# Designing a minibinder for a zinc/iron-chelating domain-containing protein from Hyphomicrobiales

Target sequence: MKWVEAVPVDSKPCGACSLCCKLFDIDWLEAPKPAGKWCPHCKPGAGCKIWQSLPSRCATYYCVWRLDPDLAPIWRPDVARFILSHAHEEAPLAVLVDPAFPDAHRREPYARMLAETARGILEGRGSTLVVFVGQKRTLLFPDAEIPIPDGVQLHEIRIEAQTGAGGRFWRPTFPNH

Starting binder: MFTEEEKAKISKEMFELVEELKKKYSPKEIRNILAAMYKELSKQNPEDPEFFFPLYLTLLSMV

The predicted pose of the binder on its target:
């Protein structure tokens, strides 16, 4: 298959969505904000109260929903109740779930799409998706969700492929266990 | 619709493409390229939506 060199894609506006103001740890403000709580500068559903002086980290952030102009409205974070995001240090794709809706990513069609994405990452890179619900972290596999123990860093996790009756699957090994 | 063998081949070719792009382009430029490619692939292949969106997300995770 031959690819034409792509042109920059216009990102779409957030609309009424302001969920990133809730779900990220925002430590670059004068009043740091933990994940899962609304930023004090955000009026939920209306936007940032300091828009005219938006911090550069906020101004240059794009969630996956905004990068795809044709992505269906059910994927807008304020509808899905989770954000598909690049990790803040360019780490693997993250799923940031609204703690008020802790099962949001387990509904269809989200669940099957995330399972297929996890499989692709596992096959290509030997890592997988990380799901965040507030401060709780979970590894997402096509057939399982496995909590990450507190204090374990992502680079310490080993993921091993295995073969079972249903075919290939993956499981983690955590340090100090 | 693509077969599982065709999907595996497409995925491998796309992984290789991302690695080549990383030699020349910044992460932001690569994400823009991937978004444009995904838009075009989705338009050309509306019968297989459950393949191309997860592939796009997988490729983003490599950047």
């Amino acid at each position: 298959m031959k690819w034409v060199e792509a042109v920059p894609v216009d990102s779409k506006p957030c609309g009424a969505c302001s969920l990133c103001c809730k779900l990220f740890d925002i430590d670059w403000l004068e009043a740091p904000k933990p994940a899962g709580k609304w930023c004090p500068h955000c009026k939920p559903g209306a936007g940032c109260k300091i828009w005219q002086s938006l911090p550069s980290r906020c101004a240059t952030y794009y969630c996956v929903w905004r990068l795809d102009p044709d992505l269906a409205p059910i994927w807008r974070p304020d509808v899905a109740r989770f954000i598909l995001s690049h990790a803040h240090e360019e780490a693997p794709l993250a799923v940031l779930v609204d703690p008020a809706f802790p099962d949001a990513h387990r509904r269809e069609p989200y669940a099957r799409m995330l399972a297929e994405t996890a499989r692709g990452i596992l096959e290509g890179r030997g890592s997988t998706l990380v799901v965040f619900v507030g401060q709780k972290r979970t590894l997402l596999f096509p057939d399982a969700e496995i909590p990450i123990p507190d204090g374990v860093q992502l680079h310490e996790i080993r993921i091993e492929a295995q073969t079972g009756a249903g075919g290939r699957f993956w499981r983690p090994t955590f340090p100090n266990h | 619709m693509f077969t599982e063998e065709e999907k595996a081949k497409i995925s491998k070719e796309m992984f290789e493409l991302v690695e080549e792009l990383k030699k020349k382009y910044s992460p932001k430029e690569i994400r823009n390229i991937l978004a444009a490619m995904y838009k075009e692939l989705s338009k050309q292949n509306p019968e297989d939506p459950e393949f191309f969106f997860p592939l796009y997300l997988t490729l983003l995770s490599m950047v």

Every structure and outcome here is computed rather than measured, with each effect drawn from a comparison of predicted interfaces.

## Phenylalanine 53 to valine

If we change the binder's phenylalanine 53 to valine, does predicted binding go down? No, it goes up. On the third helix, Val53 keeps the ring's contacts with target Leu71 and Trp75 and adds Met113, while binder Tyr38 reaches target Leu71. A compact side chain seems to fit this hydrophobic patch better. The mutant becomes the baseline, the design to beat.

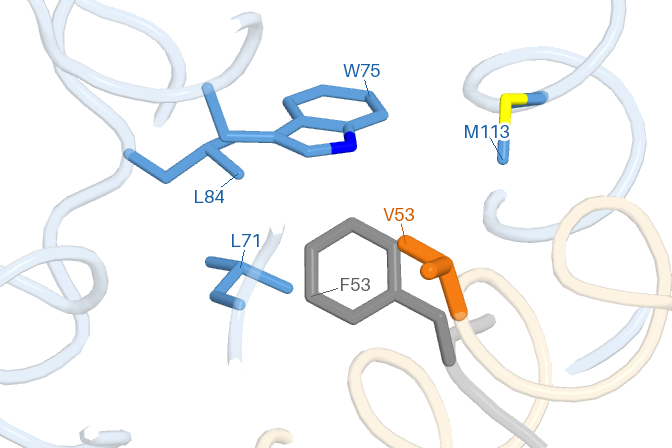
Phenylalanine 53 to valine near target Leu71, Trp75 and Met113, with the old side chain gray, the new one orange and target residues blue. Only one of the repeated predictions is pictured each time, with dashes for its possible hydrogen bonds; the text counts only contacts that most of the models share.

## Lysine 28 to methionine, lysine 39 to glutamate

Is this double mutant worth synthesizing for tighter binding? No, it is predicted to bind worse. On the second helix, Met28 finds target Tyr62 where lysine had no stable partner, but Glu39 brings a negative charge beside target Asp70. Repulsion is a plausible cause, though the two replacements cannot be separated.

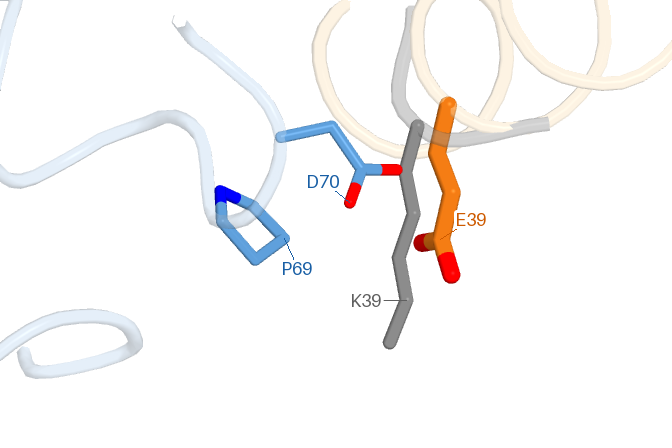
Lysine 39 to glutamate beside target Pro69 and Asp70.

## Proline 54 to valine

Is the valine mutant predicted to bind less well than the baseline? No, it binds better in the model. Like proline, Val54 rests against target Met113, Glu116 and Thr117. Contacts elsewhere come and go without clearly explaining the gain; restoring the backbone NH that proline lacks may steady the third helix. Val54 joins the baseline.

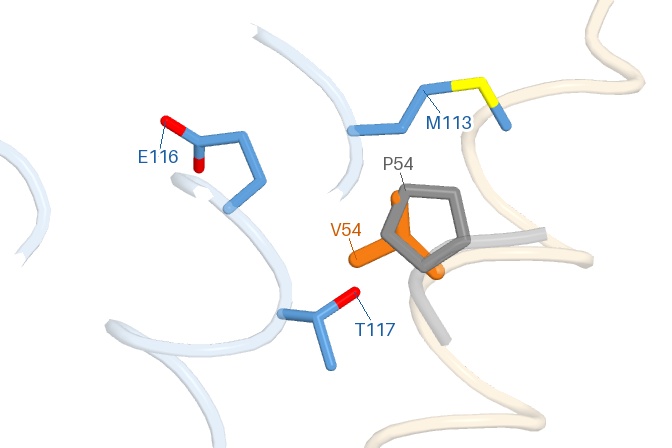
Proline 54 to valine against target Met113, Glu116 and Thr117.

## Lysine 39 to phenylalanine, tyrosine 56 to asparagine

What is the predicted consequence of this pair? Decline, and a steep one. Binder Lys39 and Tyr56 lie against target Asp70 and Asp68 respectively, but with both replaced, no reliable binding arrangement emerges. Either replacement could be responsible, and neither is kept.

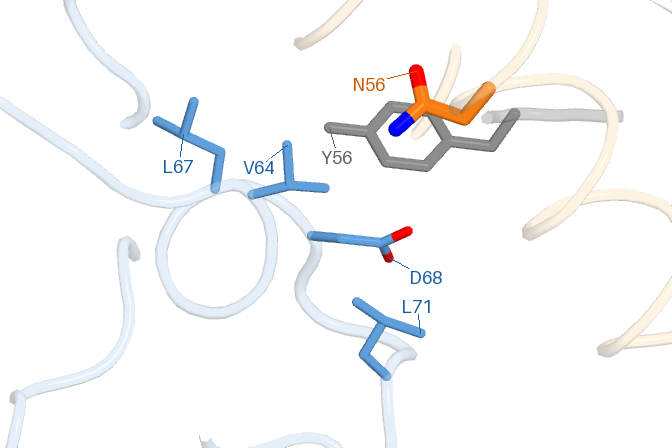
Tyrosine 56 to asparagine near target Val64, Leu67, Asp68 and Leu71.

## Lysine 28 to asparagine

Would you expect asparagine here to help the binder engage? No, predicted engagement seems unaffected. Asn28 touches target Val7, but binder Asn32 lets go of that same residue, and binder Ile33 and Leu60 also lose contacts. The exchange apparently evens out, so the baseline stands.

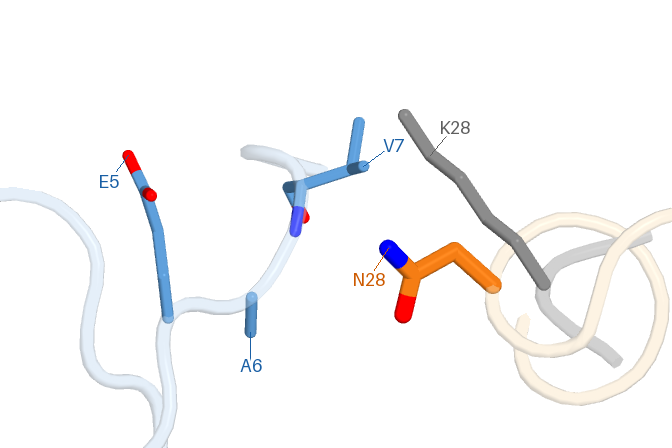
Lysine 28 to asparagine beside target Glu5, Ala6 and Val7.

## Tyrosine 56 to lysine

If we introduce lysine at binder position 56, does predicted binding go down? Yes, it drops sharply. Lys56 forms a salt bridge with target Asp68, where tyrosine packed, but the binder shifts and its Tyr38 loses target Asp68 and Leu71. A charge pair apparently cannot substitute for the ring's packing.

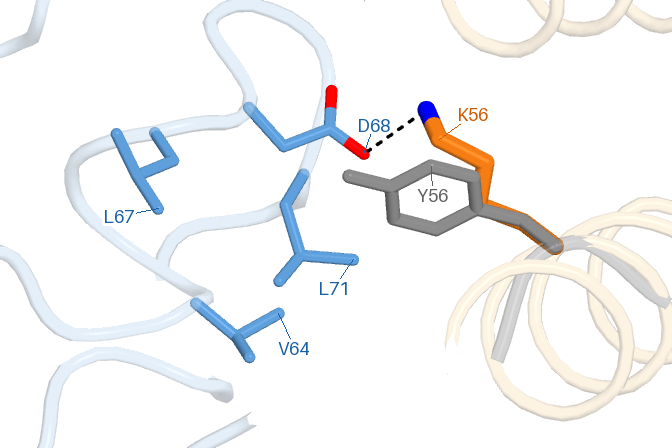
Tyrosine 56 to lysine near target Leu67, Asp68 and Leu71.

## Lysine 28 to valine

Is this mutant worth making for a tighter grip? Probably not; predicted binding looks unchanged. Val28 only grazes target Glu5 and Ala6, while binder Asn32 and Ile33 lose target Val7 and Trp3. Hydrophobicity alone seems to buy little at this edge.

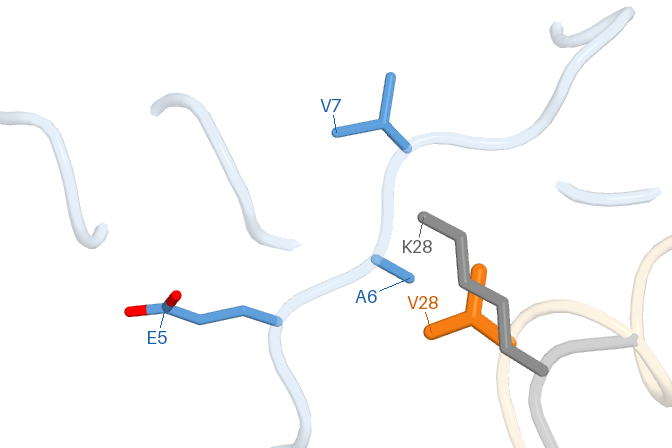
Lysine 28 to valine beside target Glu5, Ala6 and Val7.

## Lysine 28 to arginine

Does the arginine mutant bind less well in the model? No, about as well. Like lysine, Arg28 finds no lasting partner on the target, so the positive charge appears to go unused. The baseline keeps Lys28.

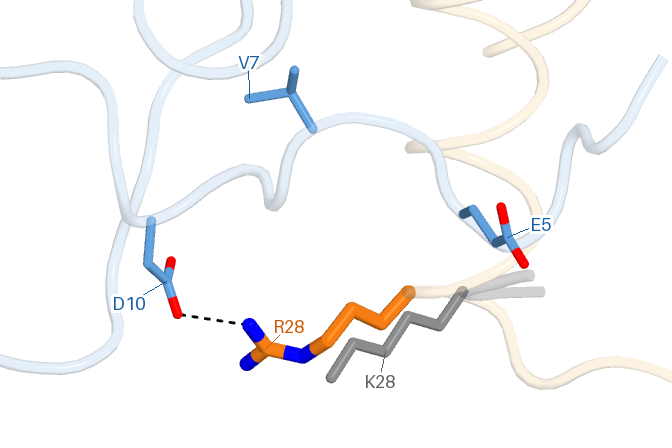
Lysine 28 to arginine near target Glu5, Val7 and Asp10.

## Tyrosine 56 to phenylalanine

Which word describes the predicted effect of removing this hydroxyl? Decline. Phe56 still packs against target Asp68 and adds Leu67, while binder Leu60 loses target His86. The hydroxyl may suit the polar surroundings of the aspartate, although no specific hydrogen bond accounts for the loss.

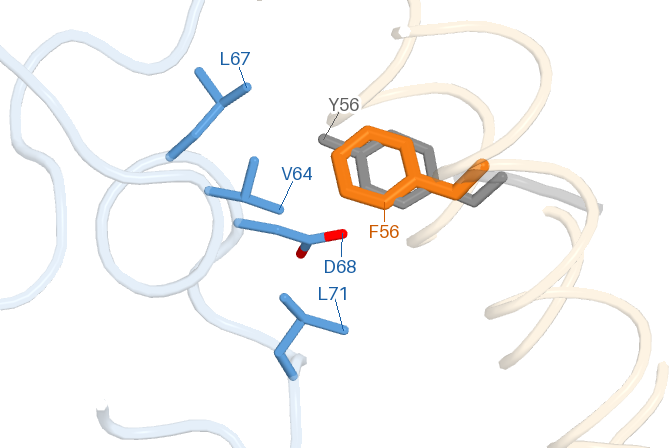
Tyrosine 56 to phenylalanine near target Leu67, Asp68 and Leu71.

## Glutamate 29 to alanine, glutamate 50 to isoleucine

Would you expect these replacements to aid engagement? No, they are predicted to hinder it severely, leaving no dependable pose. Binder Glu29 merely brushes target Val4, whereas Glu50, on the third helix, forms a salt bridge with target Arg112 and packs against Met113. Losing that bridge is the likelier cause, though this pair cannot prove it.

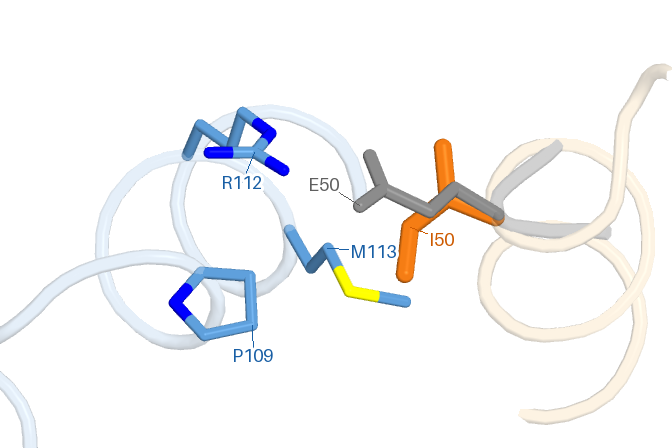
Glutamate 50 to isoleucine, overlaid on the earlier design's pose, near target Pro109, Arg112 and Met113.

## Valine 53 to phenylalanine

If we restore the original ring, does predicted binding fall? Yes, steeply. Phe53 touches the same target residues as valine, Leu71, Trp75 and Met113, but binder Tyr38 loses target Asp70 and Leu71. The extra bulk may hold the second helix away, so Val53 stays.

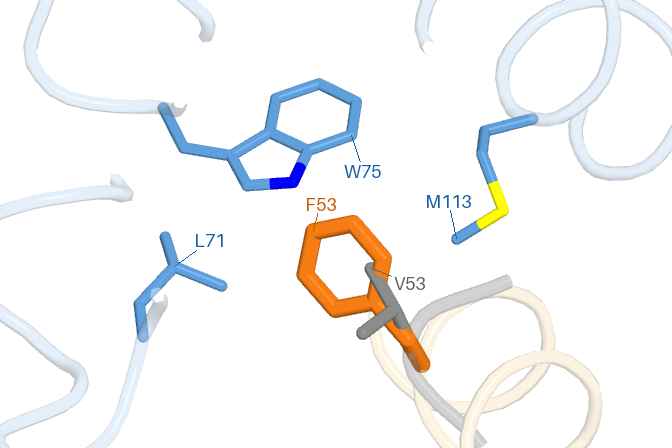
Valine 53 to phenylalanine against target Leu71, Trp75 and Met113.

## Glutamate 50 to tyrosine

Is the tyrosine mutant a good candidate for synthesis? No, it is predicted to bind far worse, and the model cannot place it with confidence. Tyrosine offers more packing surface but lacks the negative charge that pairs binder Glu50 with target Arg112, which probably matters more.

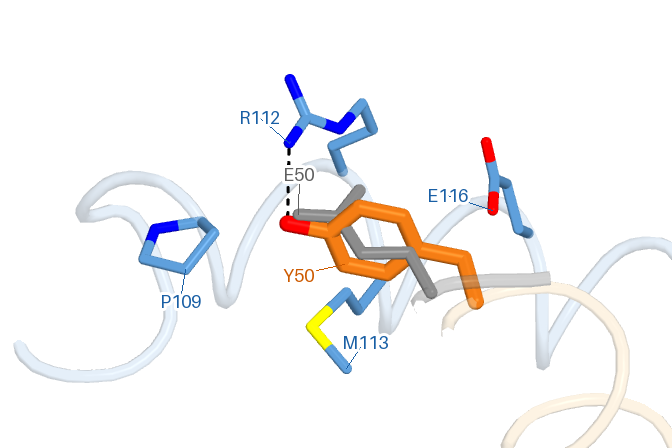
Glutamate 50 to tyrosine near target Arg112, Met113 and Glu116.

## Glutamate 29 to glutamine, tyrosine 56 to arginine

Is this pair predicted to bind less well than the baseline? Yes, much less well. Gln29 loses a faint touch on target Val4. Arg56 packs and forms a salt bridge with target Asp68, yet binder Tyr38 and Lys39 lose contacts along target Asp68, Asp70 and Leu71. The resemblance to the Lys56 mutant points toward position 56, without clearing Gln29.

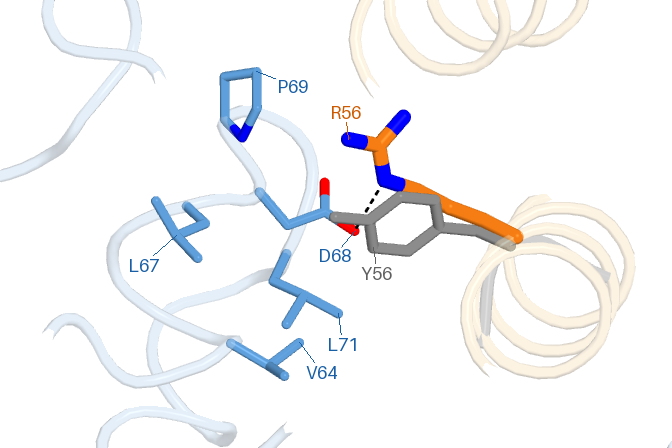
Tyrosine 56 to arginine near target Leu67, Asp68 and Leu71.

## Glutamate 50 to glutamine

What does this replacement do to predicted binding? Collapse, with no trustworthy pose remaining. Glutamine nearly matches glutamate's shape but is neutral, making this the clearest sign that the salt bridge to target Arg112 anchors the binder.

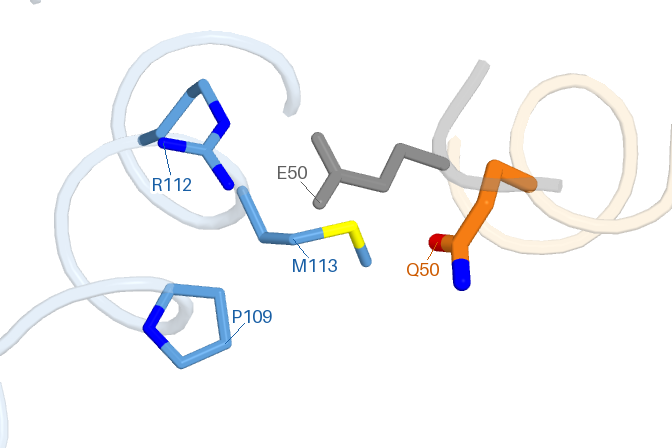
Glutamate 50 to glutamine near target Pro109, Arg112 and Met113.

## Lysine 28 to asparagine, arginine 31 to glutamine

Would you expect this pair to help the binder engage? Yes, the prediction says it should. Asn28 hydrogen bonds to the backbone of target Val7. Gln31 keeps arginine's contact with target His86, adds a hydrogen bond to it and packs against Leu67. Binder Asn32 gains a hydrogen bond to the backbone of target Val9, and binder Ala35 meets target Asp68.

These shorter amides may let the second helix settle closer. Asn28 alone made no real difference, so the gain appears to need Gln31, alone or in partnership. Both enter the baseline.

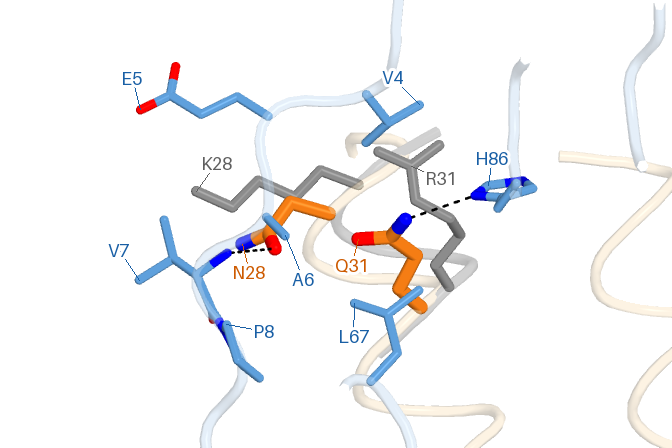
Arginine 31 to glutamine and lysine 28 to asparagine near target Val7, Leu67 and His86.

## Valine 53 to phenylalanine, alongside Asn28 and Gln31

If we introduce the ring into this baseline, does predicted binding go down? Yes, heavily. Phe53 keeps valine's partners, but binder Tyr38 again loses target Asp70 and Leu71, and binder Ala35 leaves target Asp68. The repeated pattern supports crowding as the explanation.

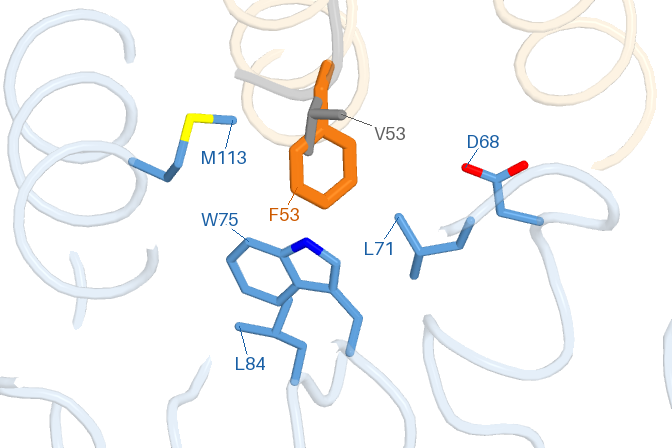
Valine 53 to phenylalanine near target Leu71, Trp75 and Met113.

## Alanine 35 to leucine

Is the leucine mutant worth synthesizing? No, its predicted binding is much weaker. Leu35 contacts target Leu67 in place of Asp68. Binder Tyr38 and Lys39 gain polar contacts, but binder Asn32 loses its packing on target Pro8 and its hydrogen bond to Val7's backbone. The larger side chain probably pushes the second helix out of position.

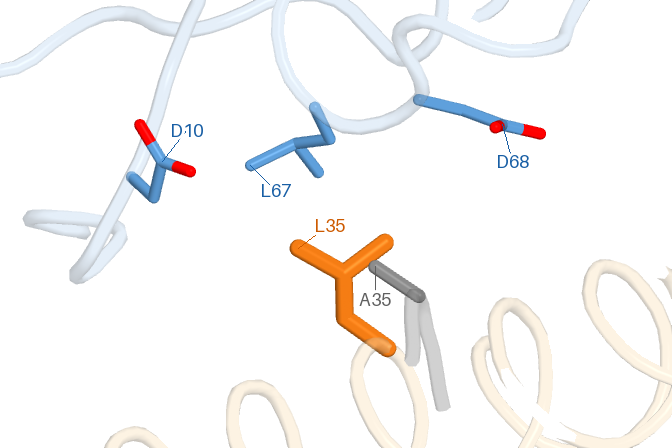
Alanine 35 to leucine near target Asp10, Leu67 and Asp68.

## Lysine 39 to arginine

Does this mutant bind less well in the model? No, about equally well. Arg39 keeps lysine's contact with target Asp70 and forms salt bridges to both Asp10 and Asp70. These bring no clear gain, perhaps because water competes for exposed charges. Lys39 stays.

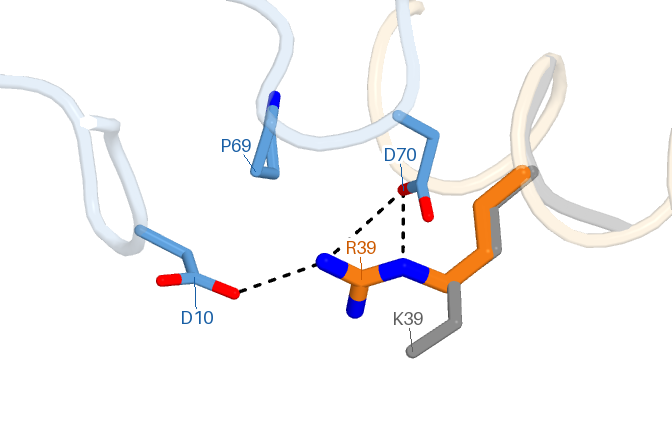
Lysine 39 to arginine near target Asp10, Pro69 and Asp70.

## The final design and what the target wants

The best design carries Asn28, Gln31, Val53 and Val54. It is predicted to bind far better than the starting design, with a confidently modelled interface.

Final binder: MFTEEEKAKISKEMFELVEELKKKYSPNEIQNILAAMYKELSKQNPEDPEFFVVLYLTLLSMV

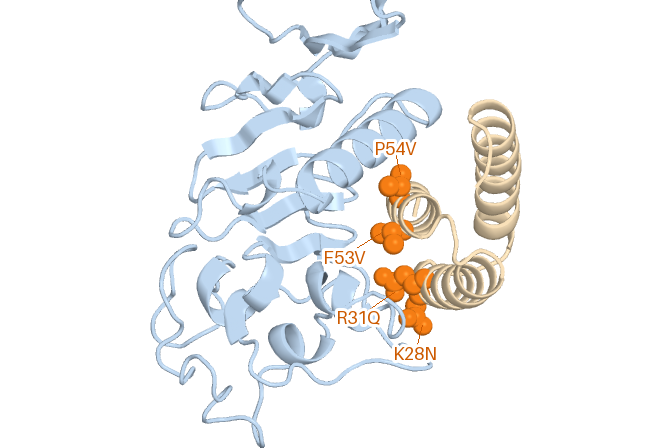
The final complex, with the target pale blue, the binder pale orange and side chains that differ from the start as orange spheres.

On the binder's third helix, the predictions favor a negative charge at position 50 facing target Arg112, compact valines at 53 and 54 against the patch around target Trp75 and Met113, and tyrosine at 56 against target Asp68 and Leu71. Binder Leu57, Thr58 and Leu60 through Val63 extend the interface toward target Leu84, His86, Ile121 and Arg125, but their preferences are untested.

On the second helix, the predictions favor neutral amides at 28, 31 and 32, hydrogen bonding to target His86 and the backbone of Val7 and Val9. Position 35 does better small, and either lysine or arginine suits 39, beside target Asp70. They argue against bulk at 35 or 53, losing the charge at 50, a positive charge at 56 and probably a negative one at 39. Several of the largest predicted losses pull binder Tyr38 off target Leu71, suggesting that close packing there is worth more than an extra salt bridge.